The surface that the binder covered was mostly a helical face of the target, with adjoining loops, offering aliphatic side chains among polar and charged ones. The target was a DNA-binding response regulator from Chloroflexota, or possibly one domain of it.

Target sequence: MPTNEKIRLLIVDDLARVRQSLSTVLQLSGYFEVVGEASNGLEAIQAAEQLKPEVVLMDLEMPELDGLESTRRIKEQRPEIGVVIITIHDTPSAREQALQVGADAFVGKETATEVLVETIREMRNRTNPERNL

The starting binder was a 65-residue minibinder: MNFEDLKSAEEAREFIEEHGGTEAGLLRLAFLFFLMWSSGKMDEEERRIYDEAFEEFLRLWRERQ

Predicted structure:
């Protein structure tokens, strides 16, 4: 069991059912609180500023402002927010692009649940060192 | 029966009831729905079947809150 505080998440994906199912997965793990959702990159940037989540789970494949540009903007304005890119198309090219825009981690959507959970937890520790002190 | 093979609302309900009785089962179901919706490969009839399954899943999830 987590000791005392859940990691605050913002979930970004253009499909409501994807957001709902992922939210359920993450809440059932016991380590996370989903503090908000966004359906596109512009909403994600606004929500990150308003809600100040510890971690944003950012889908890449969105029709308007894509997840790479959204990540770049979030990291520019609030570098303390951890951004995990999550995508169905886990390729070396996608991983390279994620690194170039400043993503703190990259996870394929088909990755086992415990890997996703641990990736988020490890990334949060790297981006919020004061909280862990 | 595999989650990807559900052909009716009744099969969907039975699958959810069979696998959603534990917290581990709910977690597995949530992840299966996540992958299914993320794939984007459902036709309209499949979408109706899996929408109904998802509503049953949410009902079970809420009961365990």
């Amino acid at each position: 069991m987590p000791t005392n505080e859940k990691i605050r998440l913002l979930i970004v994906d253009d499909l409501a059912r994807v957001r709902q199912s992922l939210s359920t997965v993450l809440q059932l793990s016991g380590y996370f609180e989903v503090v908000g959702e966004a359906s596109n990159g512009l909403e994600a940037i606004q929500a990150a500023e308003q809600l100040k989540p510890e971690v944003v789970l950012m889908d890449l494949e969105m029709p308007e402002l894509d997840g790479l540009e959204s990540t770049r903007r979030i990291k520019e304005q609030r570098p303390e927010i951890g951004v995990v890119i999550i995508t169905i198309h886990d390729t070396p090219s996608a991983r390279e692009q994620a690194l170039q825009v400043g993503a703190d981690a990259f996870v394929g959507k088909e990755t086992a649940t415990e890997v996703l959970v641990e990736t988020i937890r490890e990334m949060r520790n790297r981006t919020n060192p004061e909280r862990n002190l | 029966m595999n989650f990807e093979d559900l052909k009716s609302a009744e099969e969907a309900r039975e699958f959810i009831e069979e696998h959603g009785g534990t917290e581990a089962g709910l977690l597995r179901l949530a992840f299966l729905f996540f992958l299914m919706w993320s794939s984007g490969k459902m036709d309209e009839e499949e979408r109706r079947i899996y929408d109904e399954a998802f509503e049953e899943f949410l009902r079970l999830w809420r009961e365990r809150q």

Every structure and outcome here was computed, with no affinity measurements behind them. The binder met the target through its second and third helices. Each trial changed the current lead, initially the starting design, and was judged against it.

Trial 1 changed binder tryptophan 37 to glutamine, and predicted affinity fell sharply. Trp37 had lain against target Arg17 and Val18, whereas the variant could not be placed reliably. A flexible, polar amide was probably a poor substitute for a broad ring covering the valine and the arginine's aliphatic stem.

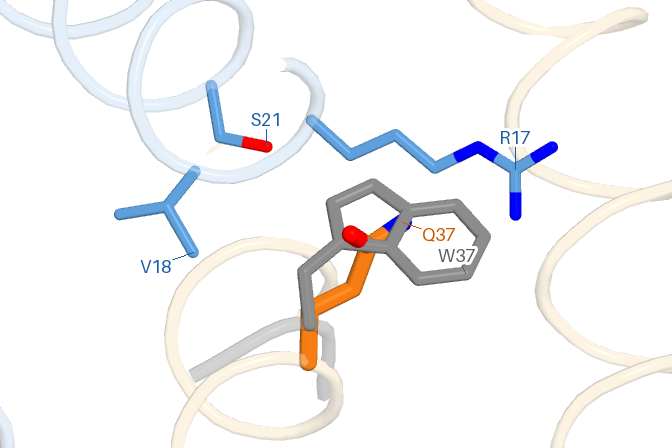
Tryptophan 37 to glutamine near target Arg17, Val18 and Ser21, with the old side chain gray, the new one orange and target residues blue. The close-ups each come from a single predicted structure, whose polar contacts are dashed; the discussion ignores those that don't recur across predictions.

In trial 2, our model suggested that changing leucine 27 to tyrosine hindered recognition. The tyrosine kept the leucine's contacts with target Val25 and Leu28, reached Ser29 and formed a hydrogen bond to Thr113. These additions did not explain the decline, though the rigid ring may have fitted less comfortably.

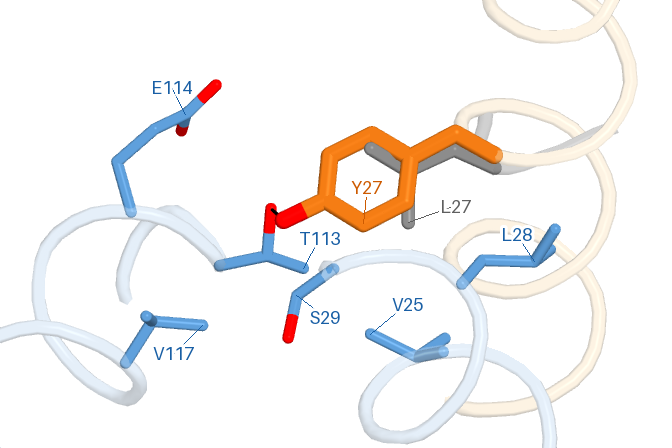
Leucine 27 to tyrosine, with target Val25, Leu28, Ser29 and Thr113 among the residues drawn.

Once phenylalanine 54 became tyrosine in trial 3, the binder was predicted to hold the target more loosely. Phe54 had rested on target Gln20 and Ser21, while the tyrosine touched Arg17 and Gln20. Accommodating the hydroxyl may have drawn the ring away from Ser21.

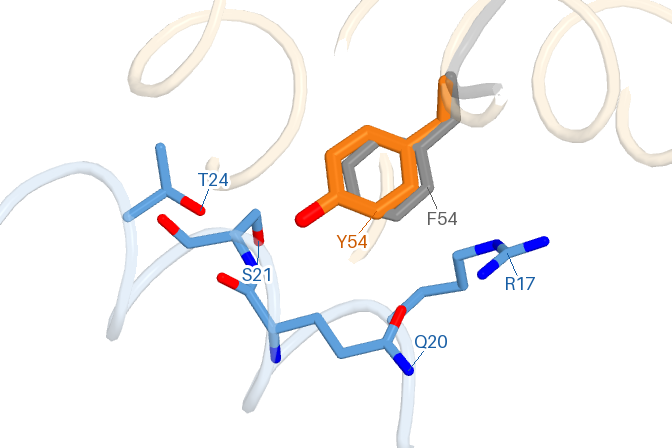
Phenylalanine 54 to tyrosine beside target Arg17, Gln20, Ser21 and Thr24.

The short version for trial 4, tryptophan 61 to histidine, was no appreciable change in predicted binding. Trp61 had covered target Thr24, Gln27 and Leu28, and histidine retained Thr24 and Leu28. A smaller ring apparently sufficed, but the lead kept its tryptophan.

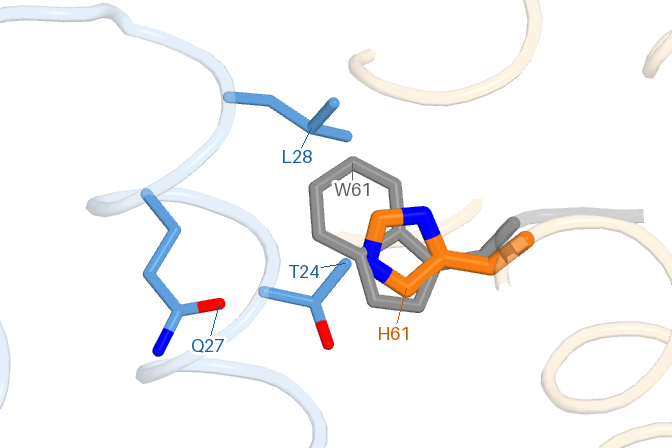
Tryptophan 61 to histidine beside target Thr24, Gln27 and Leu28.

When the binder carried tryptophan 61 to phenylalanine in trial 5, its computed affinity rose. The ring met the same target residues, Thr24, Gln27 and Leu28, so the contacts alone did not explain the gain. Phenylalanine may have combined compactness with a more hydrophobic face than histidine offered. This variant became the current lead.

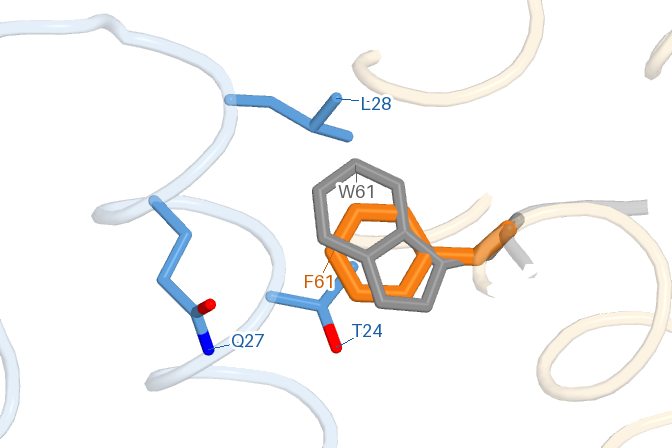
Tryptophan 61 to phenylalanine beside target Thr24, Gln27 and Leu28.

For trial 6, the model suggested that changing aspartate 51 to tyrosine severely hindered recognition. Asp51 had formed a salt bridge with target Arg17, and no dependable complex emerged for the variant. Tyrosine removed the negative charge and added bulk, either of which could have been costly.

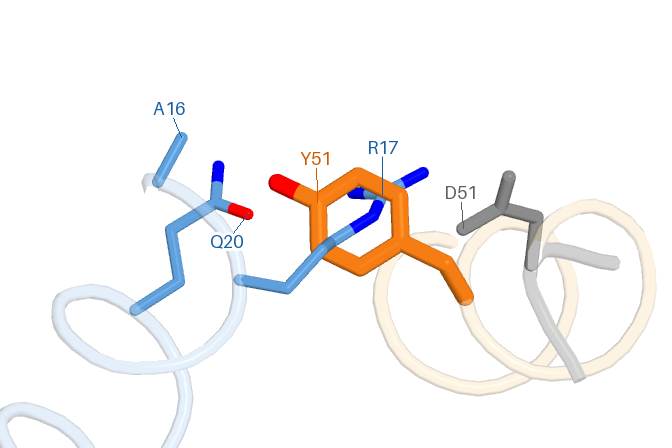
Aspartate 51 to tyrosine, laid onto the earlier design's pose, near target Ala16, Arg17 and Gln20.

Once leucine 26 became phenylalanine in trial 7, modelled binding was much looser. Leu26 had only grazed target Leu28, and the ring settled against it. Meanwhile binder Leu27 lost Leu28 and picked up target Thr113. The new contact may have come at the price of displacing a useful neighbor.

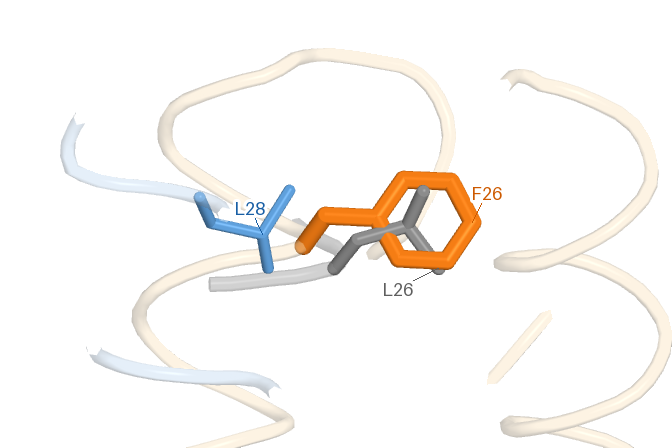
Leucine 26 to phenylalanine beside target Leu28.

Trial 8, phenylalanine 61 to lysine, came down to far worse predicted binding. Lysine kept target Thr24 but lost Gln27 and Leu28, while binder Phe31 gained a contact with target Thr113. Every ring tried here had reached Leu28, suggesting that covering this leucine mattered and that a charged chain did it poorly.

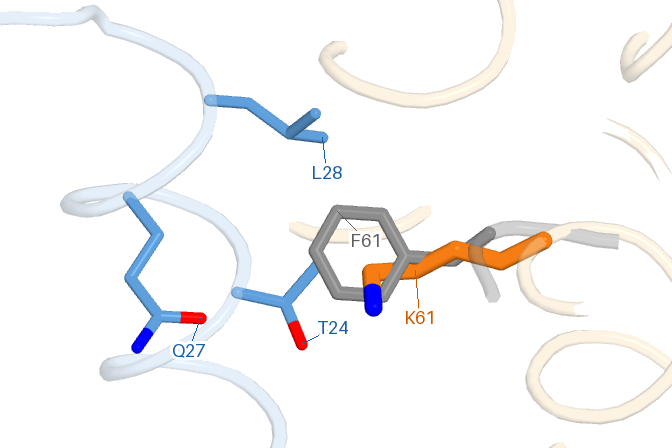
Phenylalanine 61 to lysine near target Thr24, Gln27 and Leu28.

With alanine 30 changed to leucine in trial 9, expected affinity dropped steeply. The alanine's methyl group had nestled against target Thr24 and Val25, and the variant's position on the target was uncertain. There was probably too little room between the helices for anything as large as leucine.

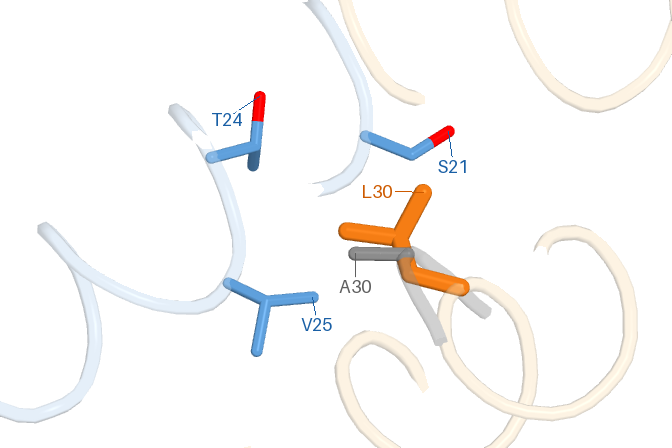
Alanine 30 to leucine near target Ser21, Thr24 and Val25.

In trial 10, the model indicated that changing phenylalanine 54 to methionine greatly impaired recognition. In the current lead, Phe54 spanned target Arg17, Gln20 and Ser21, but methionine yielded no trustworthy arrangement. Together with the tyrosine result, this suggested a preference for a flat, rigid ring without a polar tip.

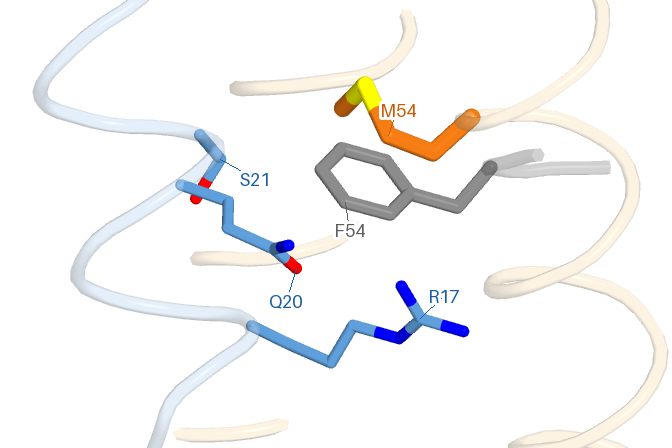
Phenylalanine 54 to methionine, laid onto the earlier design's pose, near target Arg17, Gln20 and Ser21.

After phenylalanine 33 became methionine in trial 11, the binder was predicted to bind far more weakly. Phe33 had merely brushed target Ser21, yet the variant could not be docked with confidence. So slight a contact did not account for the loss; perhaps the ring supported the binder's own fold.

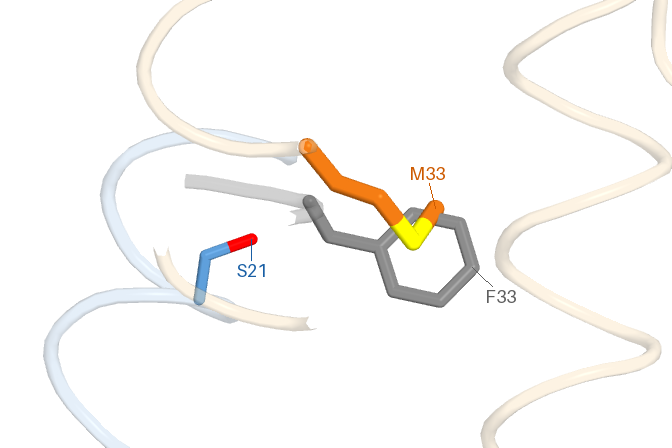
Phenylalanine 33 to methionine near target Ser21.

The short version for trial 12, tryptophan 37 to phenylalanine, was better predicted binding. Both rings lay on target Arg17 and Val18, leaving the gain unexplained by contacts. Unlike glutamine, phenylalanine preserved an aromatic face, and its smaller size may have let it sit more snugly. The change was carried forward.

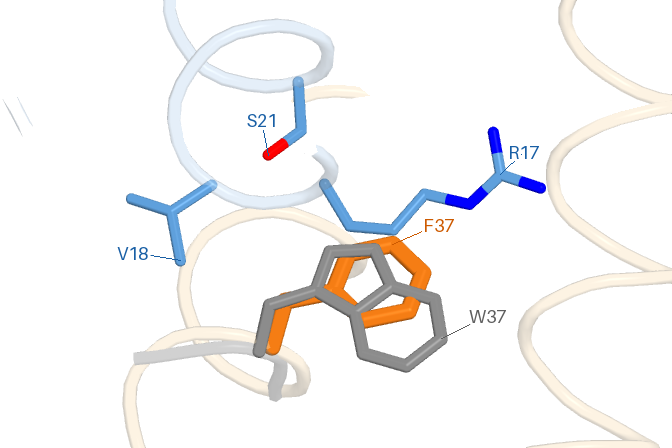
Tryptophan 37 to phenylalanine near target Arg17, Val18 and Ser21.

When trial 13 combined serine 39 to glutamine, aspartate 51 to glutamate and glutamate 55 to glutamine, computed affinity fell a long way. Ser39 had made no lasting target contact, while Asp51 and Glu55 had both formed salt bridges with target Arg17. The variant had no reliable binding mode. Lengthening one acid and neutralizing the other plausibly upset that pairing, but no single change could be blamed.

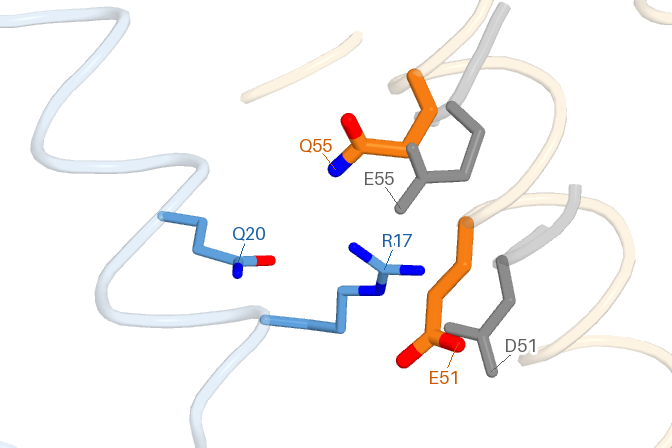
Aspartate 51 to glutamate and glutamate 55 to glutamine, laid onto the earlier design's pose, near target Arg17 and Gln20.

In trial 14, our model suggested that glutamate 23 to aspartate, phenylalanine 54 to leucine and leucine 58 to tryptophan together badly hindered recognition. Glu23 and Leu58 had only skimmed target Leu28 and Thr24, respectively, whereas Phe54 had covered Arg17, Gln20 and Ser21. No convincing complex was found. Losing the ring at 54 fitted the earlier trials, though the bulky tryptophan or the shorter acid could also have contributed.

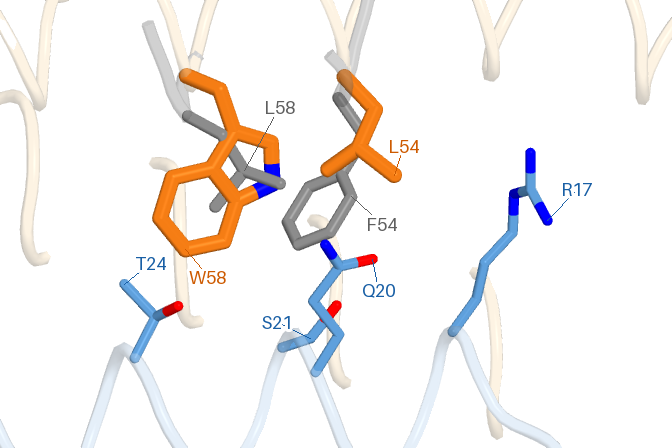
Phenylalanine 54 to leucine and leucine 58 to tryptophan near target Arg17, Gln20, Ser21 and Thr24.

Once trial 15 introduced asparagine 2 to arginine, glutamate 55 to aspartate and phenylalanine 57 to leucine, the binder was expected to bind more tightly. Position 2 made no persistent target contact in either form. Asp55 preserved the salt bridge to target Arg17, and Leu57 only grazed Thr24, where the ring had packed. Elsewhere, binder Glu23 and Phe61 made firmer contact with target Leu28 and Gln27, respectively, while binder Leu27 lost Val25. The helices may have settled a little differently, but the credit could not be divided. All three changes entered the current lead.

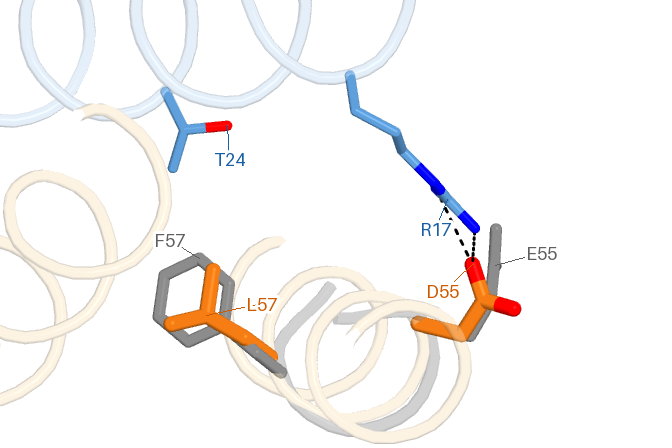
Glutamate 55 to aspartate and phenylalanine 57 to leucine near target Arg17 and Thr24.

Trial 16, leucine 32 to glutamine, amounted to essentially unchanged predicted binding. Neither side chain engaged the target consistently, which probably explained why a polar residue was tolerated. The lead kept Leu32.

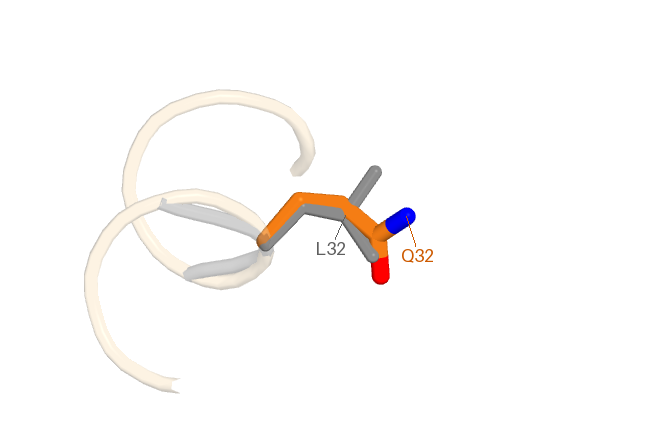
Leucine 32 to glutamine, with no target residue close enough to be drawn.

With isoleucine 49 changed to valine in trial 17, modelled affinity held about steady. Neither residue had a stable target contact, and trimming one carbon apparently mattered little. The lead kept Ile49.

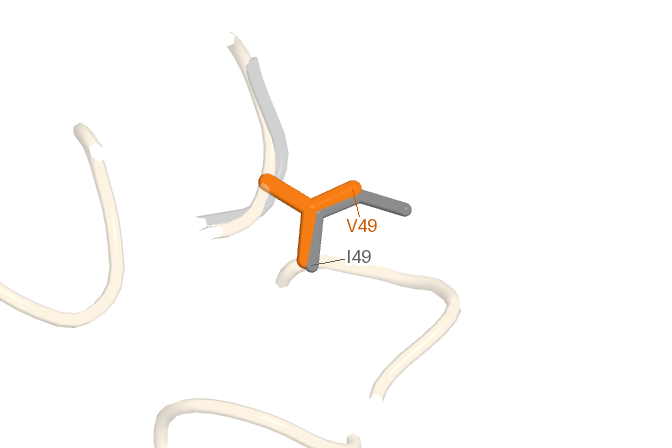
Isoleucine 49 to valine, with no target residue close enough to be drawn.

The best design overall was therefore the lead from trial 15: MRFEDLKSAEEAREFIEEHGGTEAGLLRLAFLFFLMFSSGKMDEEERRIYDEAFDELLRLFRERQ

It differed from the start at Arg2, Phe37, Asp55, Leu57 and Phe61. Its interface was modelled with confidence, and its predicted binding was far better than the starting design's.

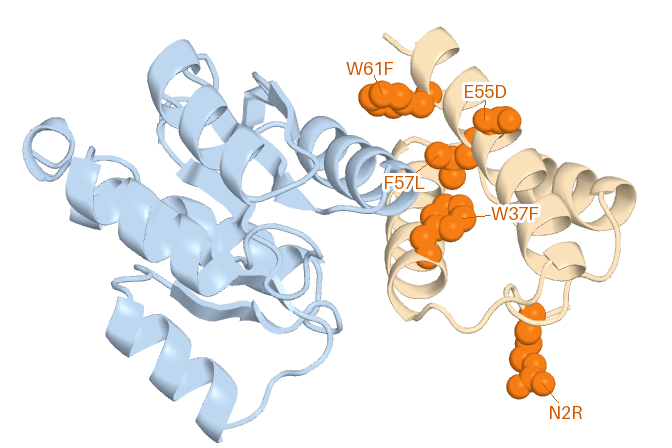
The whole final complex, with the target pale blue, the binder pale orange and side chains that differ from the start as orange spheres.

For this target, the predictions favored acidic side chains at binder positions 51 and 55, both aspartates in the best design, paired with target Arg17. They favored phenylalanine at 37 over target Arg17 and Val18, at 54 over Arg17, Gln20 and Ser21, and at 61 over Thr24, Gln27 and Leu28. A small residue suited position 30, facing target Thr24 and Val25, and leucine suited 27, facing Leu28 and Thr113. Binder Phe34, against target Val18, Ser21, Leu22 and Lys109, and binder Leu35, against Glu110, also carried the interface, although alternatives were never tested. Binder Glu23, on target Leu28, was never varied alone.

The predictions argued against extra bulk at binder positions 26, 27 and 30, glutamine at 37, tyrosine at 51 or 54, lysine at 61, and methionine in place of the rings at 33 or 54. Added contacts did not guarantee a better design, and the computed gains from single changes both came from smaller, nonpolar rings covering the same patches of the target.